Target, a putative gamma-glutamylcyclotransferase from Actinomycetes (possibly one domain of it): MSSLFVYGTLCFPEVALALLGRLPRSRPAAVAGWRAAALPGRVYPGLVPAAVPTALVAGRVLSGLSPRERAVLDAFEGDEYEARRVVLVDGRSASVYVWRDVTAALDQTWDADAFAAAQLPAFVSRISRRPRS

Starting binder, a 94-residue minibinder: MSLEKDKKELVKLFKKAVKARKKYRKDPSEKNRKKLEKAKKELKKKFHKWNESVNWEGFGDMTPEELNQFLSRLVDKGSLDLLEQFLDDIIKNQ

This is the structural model for those sequences.
Amino acid sequence: MSSLFVYGTLCFPEVALALLGRLPRSRPAAVAGWRAAALPGRVYPGLVPAAVPTALVAGRVLSGLSPRERAVLDAFEGDEYEARRVVLVDGRSASVYVWRDVTAALDQTWDADAFAAAQLPAFVSRISRRPRS
Amino acid sequence: MSLEKDKKELVKLFKKAVKARKKYRKDPSEKNRKKLEKAKKELKKKFHKWNESVNWEGFGDMTPEELNQFLSRLVDKGSLDLLEQFLDDIIKNQ
């Protein structure tokens, strides 16, 4: 039904597993005219408009999410993000969580490799409620 | 059933790799580094062979390198619960 383009922490299988209890079907995708900005004091990114229309953000389109699963992801993203419809590079439409406070976003692009190396395990532990991880 | 037998072997290989990682963290000798890399390699090899035999469409466009990085991250954190959840989801959808 509704497709969701993800570009940050939800691109990691560990995060999707921890939040949803399964890996949803997904495909590589990209959106133009945006950037995945680093955010002050946060290990996760925000999607904000880019200065140039050719700027690309690589990510994945998640499909087959139930309404309950979308509610879990909406709650995970919280009120700092807004869901917006976008047209992907391949011409398909998808929803994406965009960062609301554009002026707070840093000039640096979010570094997914650095996140995976340094923050991802602790991040997964924080979003998990099970005491025996 | 073949799928449950394969899951048990994958879990066994995962636990072996986690044990090797714990030992390497306590004693980062070249010997222990080689044991860790061998255990990770055995897990990855078995998983890729199993993956060829199952109809898995989850993060289905994961390249072999991305899958290896995912498995390595699970070993490095000792995330047995996530591994089992991952394998159970694959088996449930066969």

The site on the target spans helical residues (Pro13, Glu14, Leu17, Ala18, Leu120, Pro121, Val124), loop residues (Phe12 and Gly21 through Arg25) and strand residues (Ser26, Pro28, Arg60). All structures and binding outcomes here are computed, not measured.

Every mutation is in the binder. Each variant is built on and compared with the parent sequence, meaning the best design up to that point.

## Variant 1

Leu82, in binder helix 5, rests against the target's Glu14. What does p.Leu82Tyr do?

Prediction: The variant is expected to be a far weaker binder, and no reliable complex emerges. A large, rigid ring may not fit where leucine sits against the target helix.

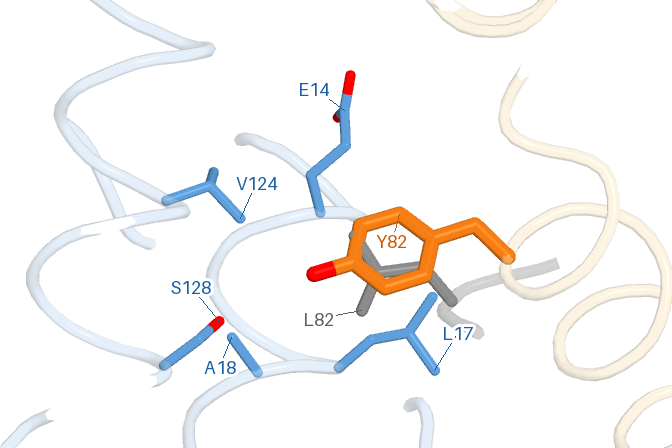
The site of p.Leu82Tyr near target Glu14, Leu17 and Ala18, with the old side chain gray, the new one orange and target residues blue. Dashes in these pictures mark polar contacts in a single prediction; the text goes by what most predictions agree on, which may be fewer bonds.

## Variant 2

Met62, in a binder loop, grazes target Pro13, while Ile91 in helix 5 makes no lasting contact. How does p.Met62Tyr + p.Ile91Leu fare?

Prediction: The pair is predicted to improve binding and becomes the parent sequence. Tyr62 lies against target Pro13 and Arg60, Leu91 stays off the target, and binder Asp89 gains a hydrogen bond to the target's Leu23 backbone. An aromatic face suits both proline and arginine, making Tyr62 the likelier contributor, though it is not tested alone.

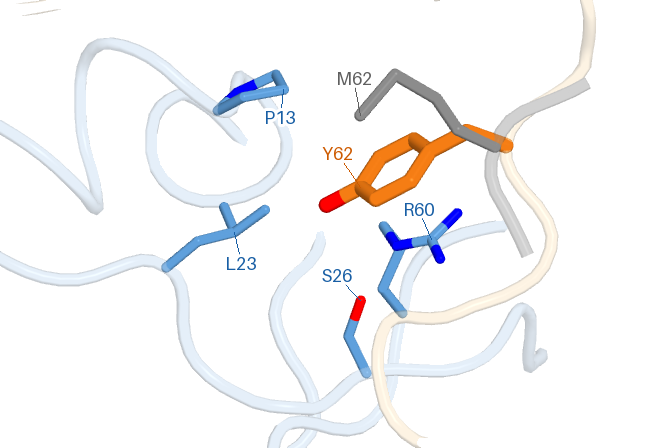
The p.Met62Tyr mutation with target Pro13, Leu23, Ser26 and Arg60.

## Variant 3

Asp89, in helix 5, touches target Arg22 and Leu23 and hydrogen-bonds to the Leu23 backbone. What follows from p.Asp89Trp?

Prediction: This mutation is expected to reduce affinity. Trp89 keeps only the Arg22 contact. Losing a small, negative side chain beside that arginine may be the cost.

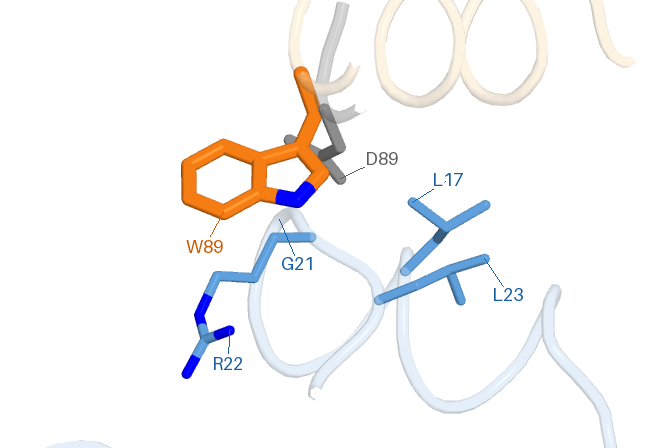
The p.Asp89Trp mutation beside target Gly21, Arg22 and Leu23.

## Variant 4

Lys77, in helix 4, hydrogen-bonds to target Ser125. What is the effect of p.Lys77Asn?

Prediction: The variant is predicted to bind much more tightly and is the new parent sequence. Asn77 gives up the hydrogen bond and settles against target Pro121, while the backbone of binder Asp61 gains a hydrogen bond to target Arg60. A shorter, neutral side chain may sit more comfortably here, although the contacts hardly explain so large a gain.

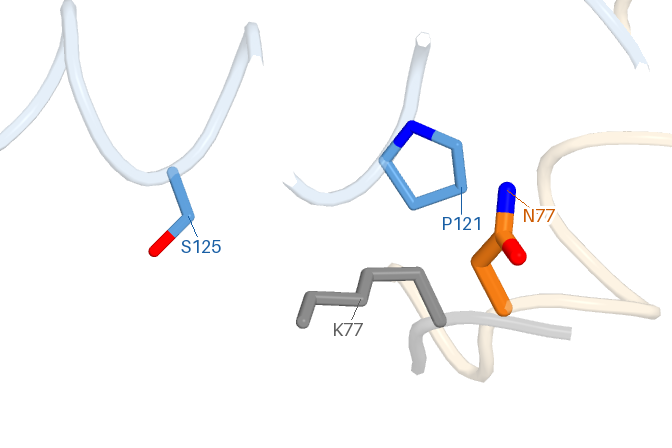
The p.Lys77Asn mutation with target Pro121 and Ser125.

## Variant 5

Phe59, in helix 3, brushes target Leu23, Arg25 and Ser26; Leu43 (helix 2) and Leu80 (helix 5) have no stable target contact. Does p.Leu43Phe + p.Phe59Pro + p.Leu80Ile change anything?

Prediction: Binding is predicted to stay about the same, so the parent sequence stands. None of the new residues engages the target. Binder Asp61 gains a salt bridge to target Arg25, and binder Asp89 loses its backbone partner. The light contacts of Phe59 appear dispensable.

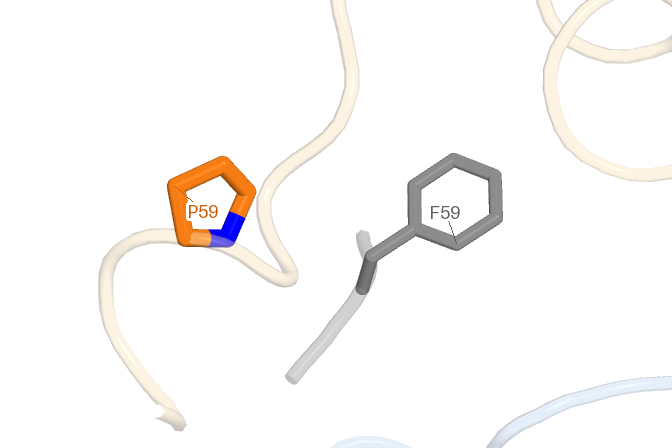
The p.Phe59Pro mutation, with the old binder laid onto the new pose and no target residue near enough to draw.

## Variant 6

Arg73, in helix 4, lies on target Phe12 and forms a salt bridge with Glu14. In helix 5, Gln85 touches target Leu17 and Gly21, and Asp89 meets Arg22 and the Leu23 backbone. What comes of p.Arg73Gln + p.Gln85Phe + p.Asp89Thr?

Prediction: Together they are predicted to impair binding severely, leaving no trustworthy pose. Neutral glutamine cannot form the salt bridge, a plausible cause, but the three effects cannot be separated.

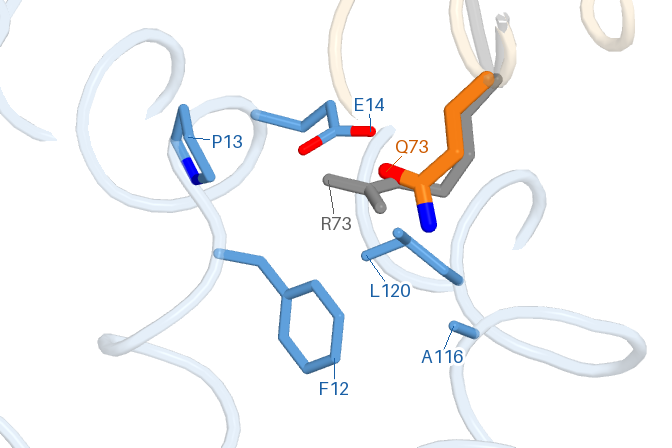
The p.Arg73Gln mutation, overlaid on the earlier design's pose, with target Phe12, Glu14 and Leu120.

## Variant 7

Arg73 again starts out against target Phe12 and paired with Glu14. How does p.Arg73Tyr do by itself?

Prediction: A steep fall in affinity is expected, and the complex cannot be modelled with confidence. Tyrosine could in principle pack against phenylalanine, but it offers Glu14 no positive charge. This single change suggests that arginine's charge and reach matter.

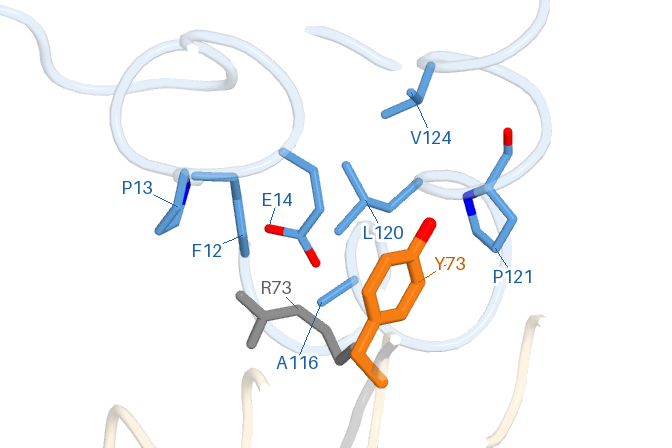
The p.Arg73Tyr mutation, superimposed on the earlier design's pose, near target Phe12, Glu14 and Leu120.

## Variant 8

Glu52 (helix 2) and the terminal Gln94 make no steady contact, whereas Asp89 meets target Arg22 and the Leu23 backbone. What about p.Glu52Lys + p.Asp89Leu + p.Gln94Asn?

Prediction: This combination is predicted to diminish binding sharply. Leu89 still touches Arg22 but supplies neither a negative charge nor a side-chain hydrogen bond. Lys52 and Asn94 remain off the target, though they could contribute indirectly.

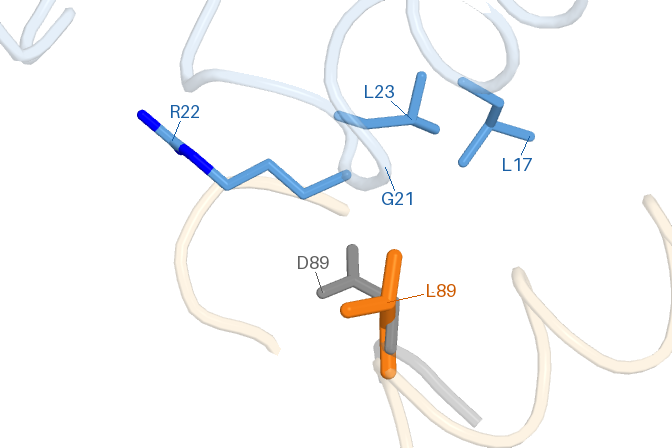
The p.Asp89Leu mutation next to target Gly21, Arg22 and Leu23.

## Variant 9

Asp61, in helix 3, touches target Arg27 and hydrogen-bonds through its backbone to Ser26 and Arg60. Phe70, in helix 4, covers target Pro13, Glu14 and Leu17. Where does p.Asp61Leu + p.Phe70Tyr lead?

Prediction: The variant is predicted to bind far more weakly. Leu61 keeps the Arg60 bond but trades Ser26 and Arg27 for Pro28, and Tyr70 loses Leu17. Removing an acid among target arginines could be responsible, as could adding a hydroxyl at a largely nonpolar patch.

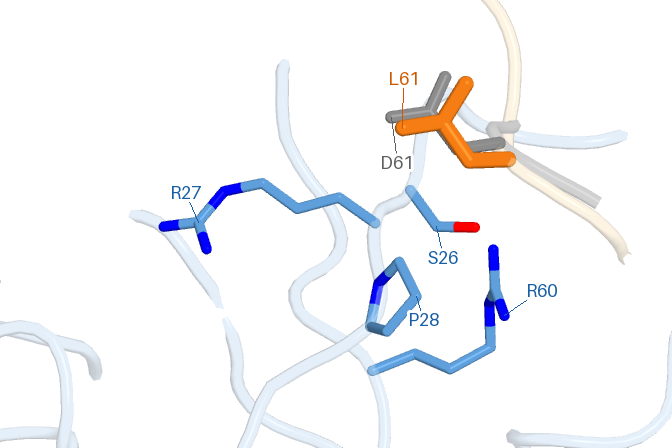
The p.Asp61Leu mutation with target Ser26, Arg27, Pro28 and Arg60.

## Variant 10

In helix 5, Leu82 contacts target Glu14 and Phe86 contacts target Leu23. What results from p.Leu82Lys + p.Phe86Gly?

Prediction: A much weaker binder is expected. Lys82 hydrogen-bonds to target Ser128 instead, Gly86 only skims target Leu17, and binder Phe70 and Gln85 both lose Leu17. The pair probably strips away hydrophobic packing, and glycine may also loosen the helix.

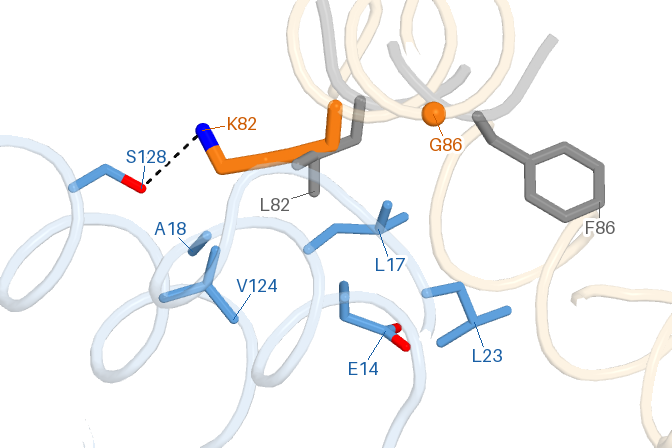
The p.Leu82Lys + p.Phe86Gly mutations with target Glu14, Leu17, Leu23 and Ser128.

## Variant 11

Phe70 covers target Pro13, Glu14 and Leu17, Arg73 engages Phe12 and Glu14, and Phe86 leans on Leu23. How does the binder respond to p.Phe70Arg + p.Arg73Asn + p.Phe86Trp?

Prediction: The trio is expected to reduce affinity greatly, and no credible pose is found. An arginine at 70 apparently cannot make up for the one removed at 73, though either altered phenylalanine could share the blame.

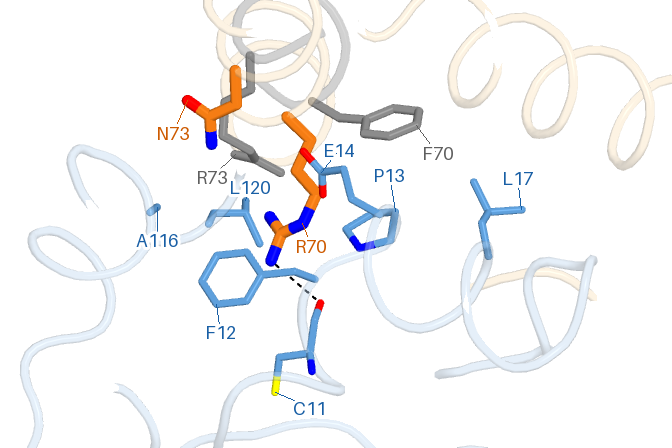
The p.Phe70Arg + p.Arg73Asn mutations near target Phe12, Pro13, Glu14 and Leu17.

## Variant 12

Asp89 sits against target Arg22 and bonds to the Leu23 backbone. What happens with p.Asp89Glu?

Prediction: The change is predicted to impair binding. Glu89 retains the Arg22 contact but loses the hydrogen bond, while binder Gln85 gains one to the target's Leu17 backbone. Since the charge is unchanged, aspartate's short length seems to count too.

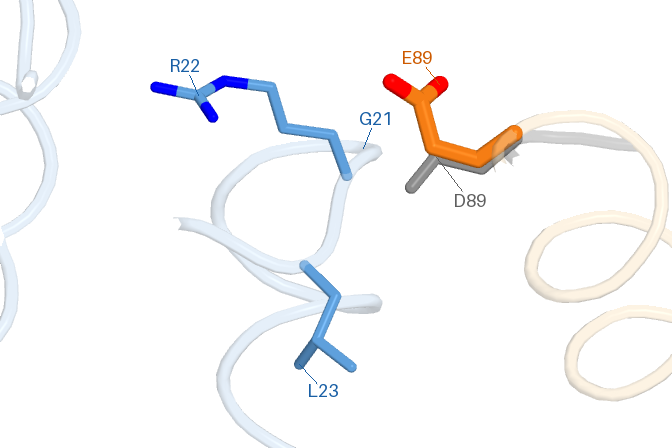
The p.Asp89Glu mutation alongside target Gly21, Arg22 and Leu23.

## Variant 13

Asp61 contacts target Ser26, Arg27 and Arg60, Glu66 in helix 4 just reaches Arg60, and Gln85 touches Leu17 and Gly21. What is the outcome of p.Asp61Glu + p.Glu66Asp + p.Gln85Glu?

Prediction: The variant is predicted to bind more weakly. Glu61 keeps its contacts and adds a salt bridge to target Arg27, Asp66 falls out of contact, and Glu85 leaves its old partners to pair with target Arg132. New salt bridges need not improve a prediction, perhaps because exposed charges are already well served by water.

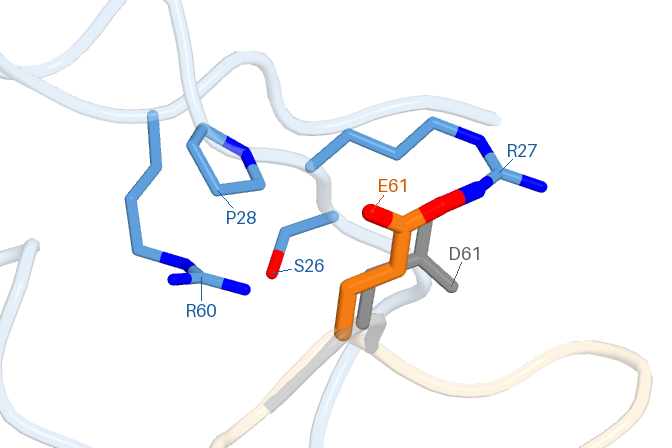
The p.Asp61Glu mutation among target Ser26, Arg27, Pro28 and Arg60.

## Variant 14

Glu66 grazes target Arg60, Asn77 rests on Pro121, and Leu82 on Glu14. How does p.Glu66Gln + p.Asn77Gln + p.Leu82Met compare?

Prediction: Little change in affinity is expected, and the parent sequence is retained. Gln66 makes no lasting contact, Gln77 keeps Pro121, and Met82 spreads over target Glu14, Leu17 and Ala18, while binder Asp61 loses its backbone bonds. Flexible methionine seems to fit where tyrosine does not, unless gains and losses simply cancel.

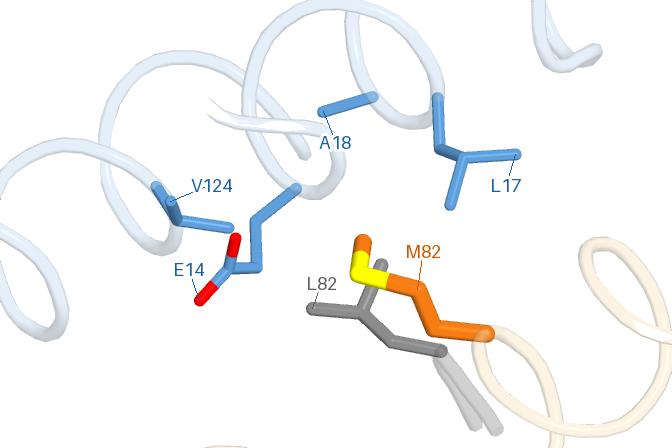
The p.Leu82Met mutation with target Glu14, Leu17, Ala18 and Val124.

## Variant 15

Lys46 (helix 2) and Asn55 (a loop) have no steady target contact, and Gln85 lies against target Leu17 and Gly21. What does p.Lys46Phe + p.Asn55Gly + p.Gln85Lys bring?

Prediction: The set is predicted to boost binding and takes over as the parent sequence. Phe46 and Gly55 stay off the target, and Lys85 only brushes Leu17, Ala18 and Gly21. Binder Glu57 and Asp61 both gain salt bridges to target Arg25, while the Asp89 hydrogen bond disappears, so that bond is evidently not essential. The benefit may come from a shift in the binder's shape, but no single mutation can be credited.

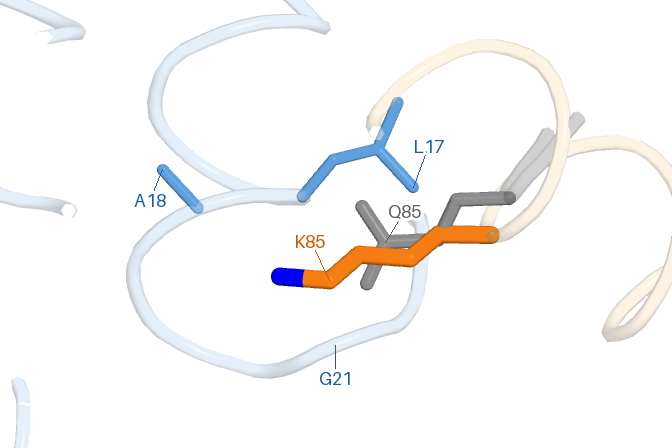
The p.Gln85Lys mutation near target Leu17, Ala18 and Gly21.

## Variant 16

Phe70 covers target Pro13, Glu14 and Leu17, Leu74 in helix 4 lightly touches Glu14, and Asp89 contacts Arg22. What is the result of p.Phe70Met + p.Leu74Ser + p.Asp89Pro?

Prediction: These mutations are predicted to diminish binding markedly. Met70 loses Leu17, Ser74 and Pro89 make no stable contact, and both salt bridges to target Arg25 vanish. Thinner packing and a proline within helix 5 are both plausible causes.

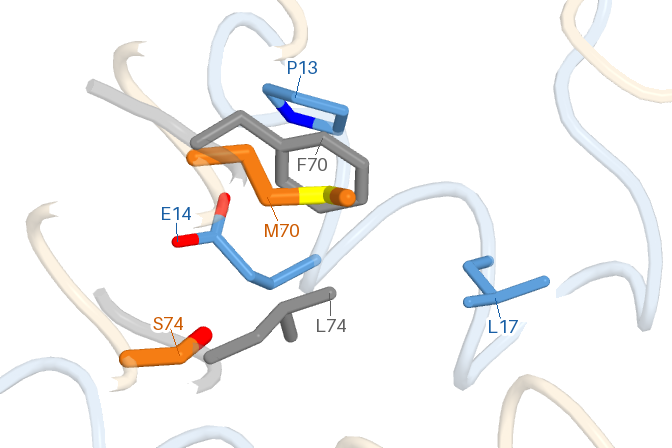
The p.Phe70Met + p.Leu74Ser mutations with target Pro13, Glu14 and Leu17.

## Variant 17

Binder Pro28 and Thr63, both in loops, and Lys45 in helix 2 have no lasting contact with the target. Does p.Pro28Arg + p.Lys45Glu + p.Thr63Ser make a difference?

Prediction: Affinity is expected to be essentially unchanged, so the parent sequence stays. The replacements also make no steady contact, which probably explains the result.

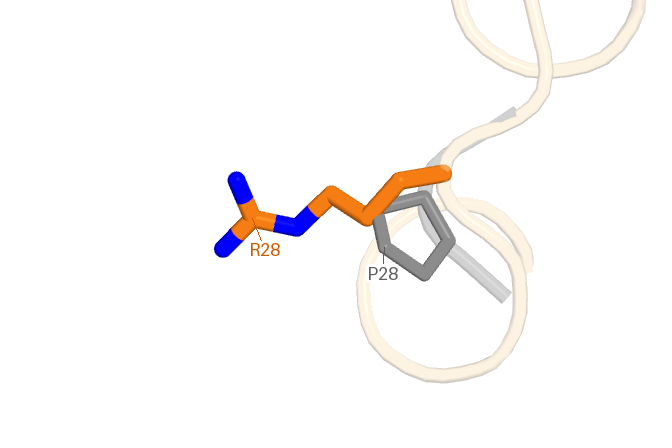
The binder's p.Pro28Arg mutation, with no target residue close enough to draw.

## The resulting design

The best design is variant 15, which carries p.Lys46Phe + p.Asn55Gly + p.Met62Tyr + p.Lys77Asn + p.Gln85Lys + p.Ile91Leu. It is predicted to bind far more tightly than the starting binder, with a confidently modelled interface.

Its sequence: MSLEKDKKELVKLFKKAVKARKKYRKDPSEKNRKKLEKAKKELKKFFHKWNESVGWEGFGDYTPEELNQFLSRLVDNGSLDLLEKFLDDILKNQ

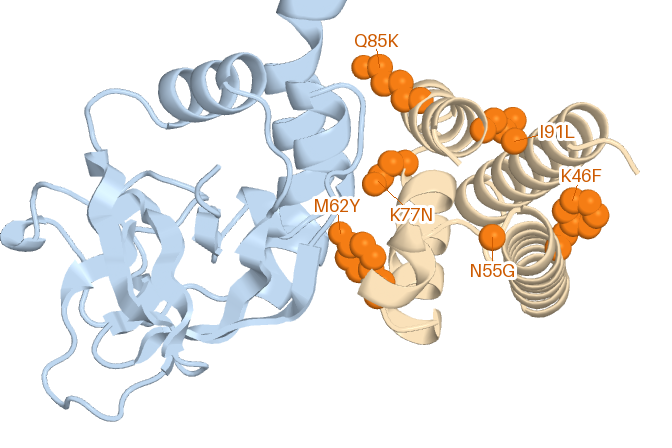
The whole final complex, with the target pale blue, the binder pale orange and side chains that differ from the start as orange spheres.

The predictions favor a binder that covers the target's Pro13, Leu17, Ala18 and Leu23 with Tyr62, Phe70, Leu82 and Phe86. Position 82 suits a nonpolar, nonaromatic side chain, with methionine apparently tolerated. The evidence for the three aromatic residues comes only from combined mutations.

Around this patch, the predictions favor Arg73 against target Phe12 and Glu14, a neutral amide at 77 against Pro121, the short acid Asp89 beside Arg22, and Glu57 and Asp61 facing Arg25. They argue against tyrosine at 73 or 82, returning to lysine at 77, and replacing Asp89 even with glutamate. Adding salt bridges at the expense of existing packing also looks unpromising.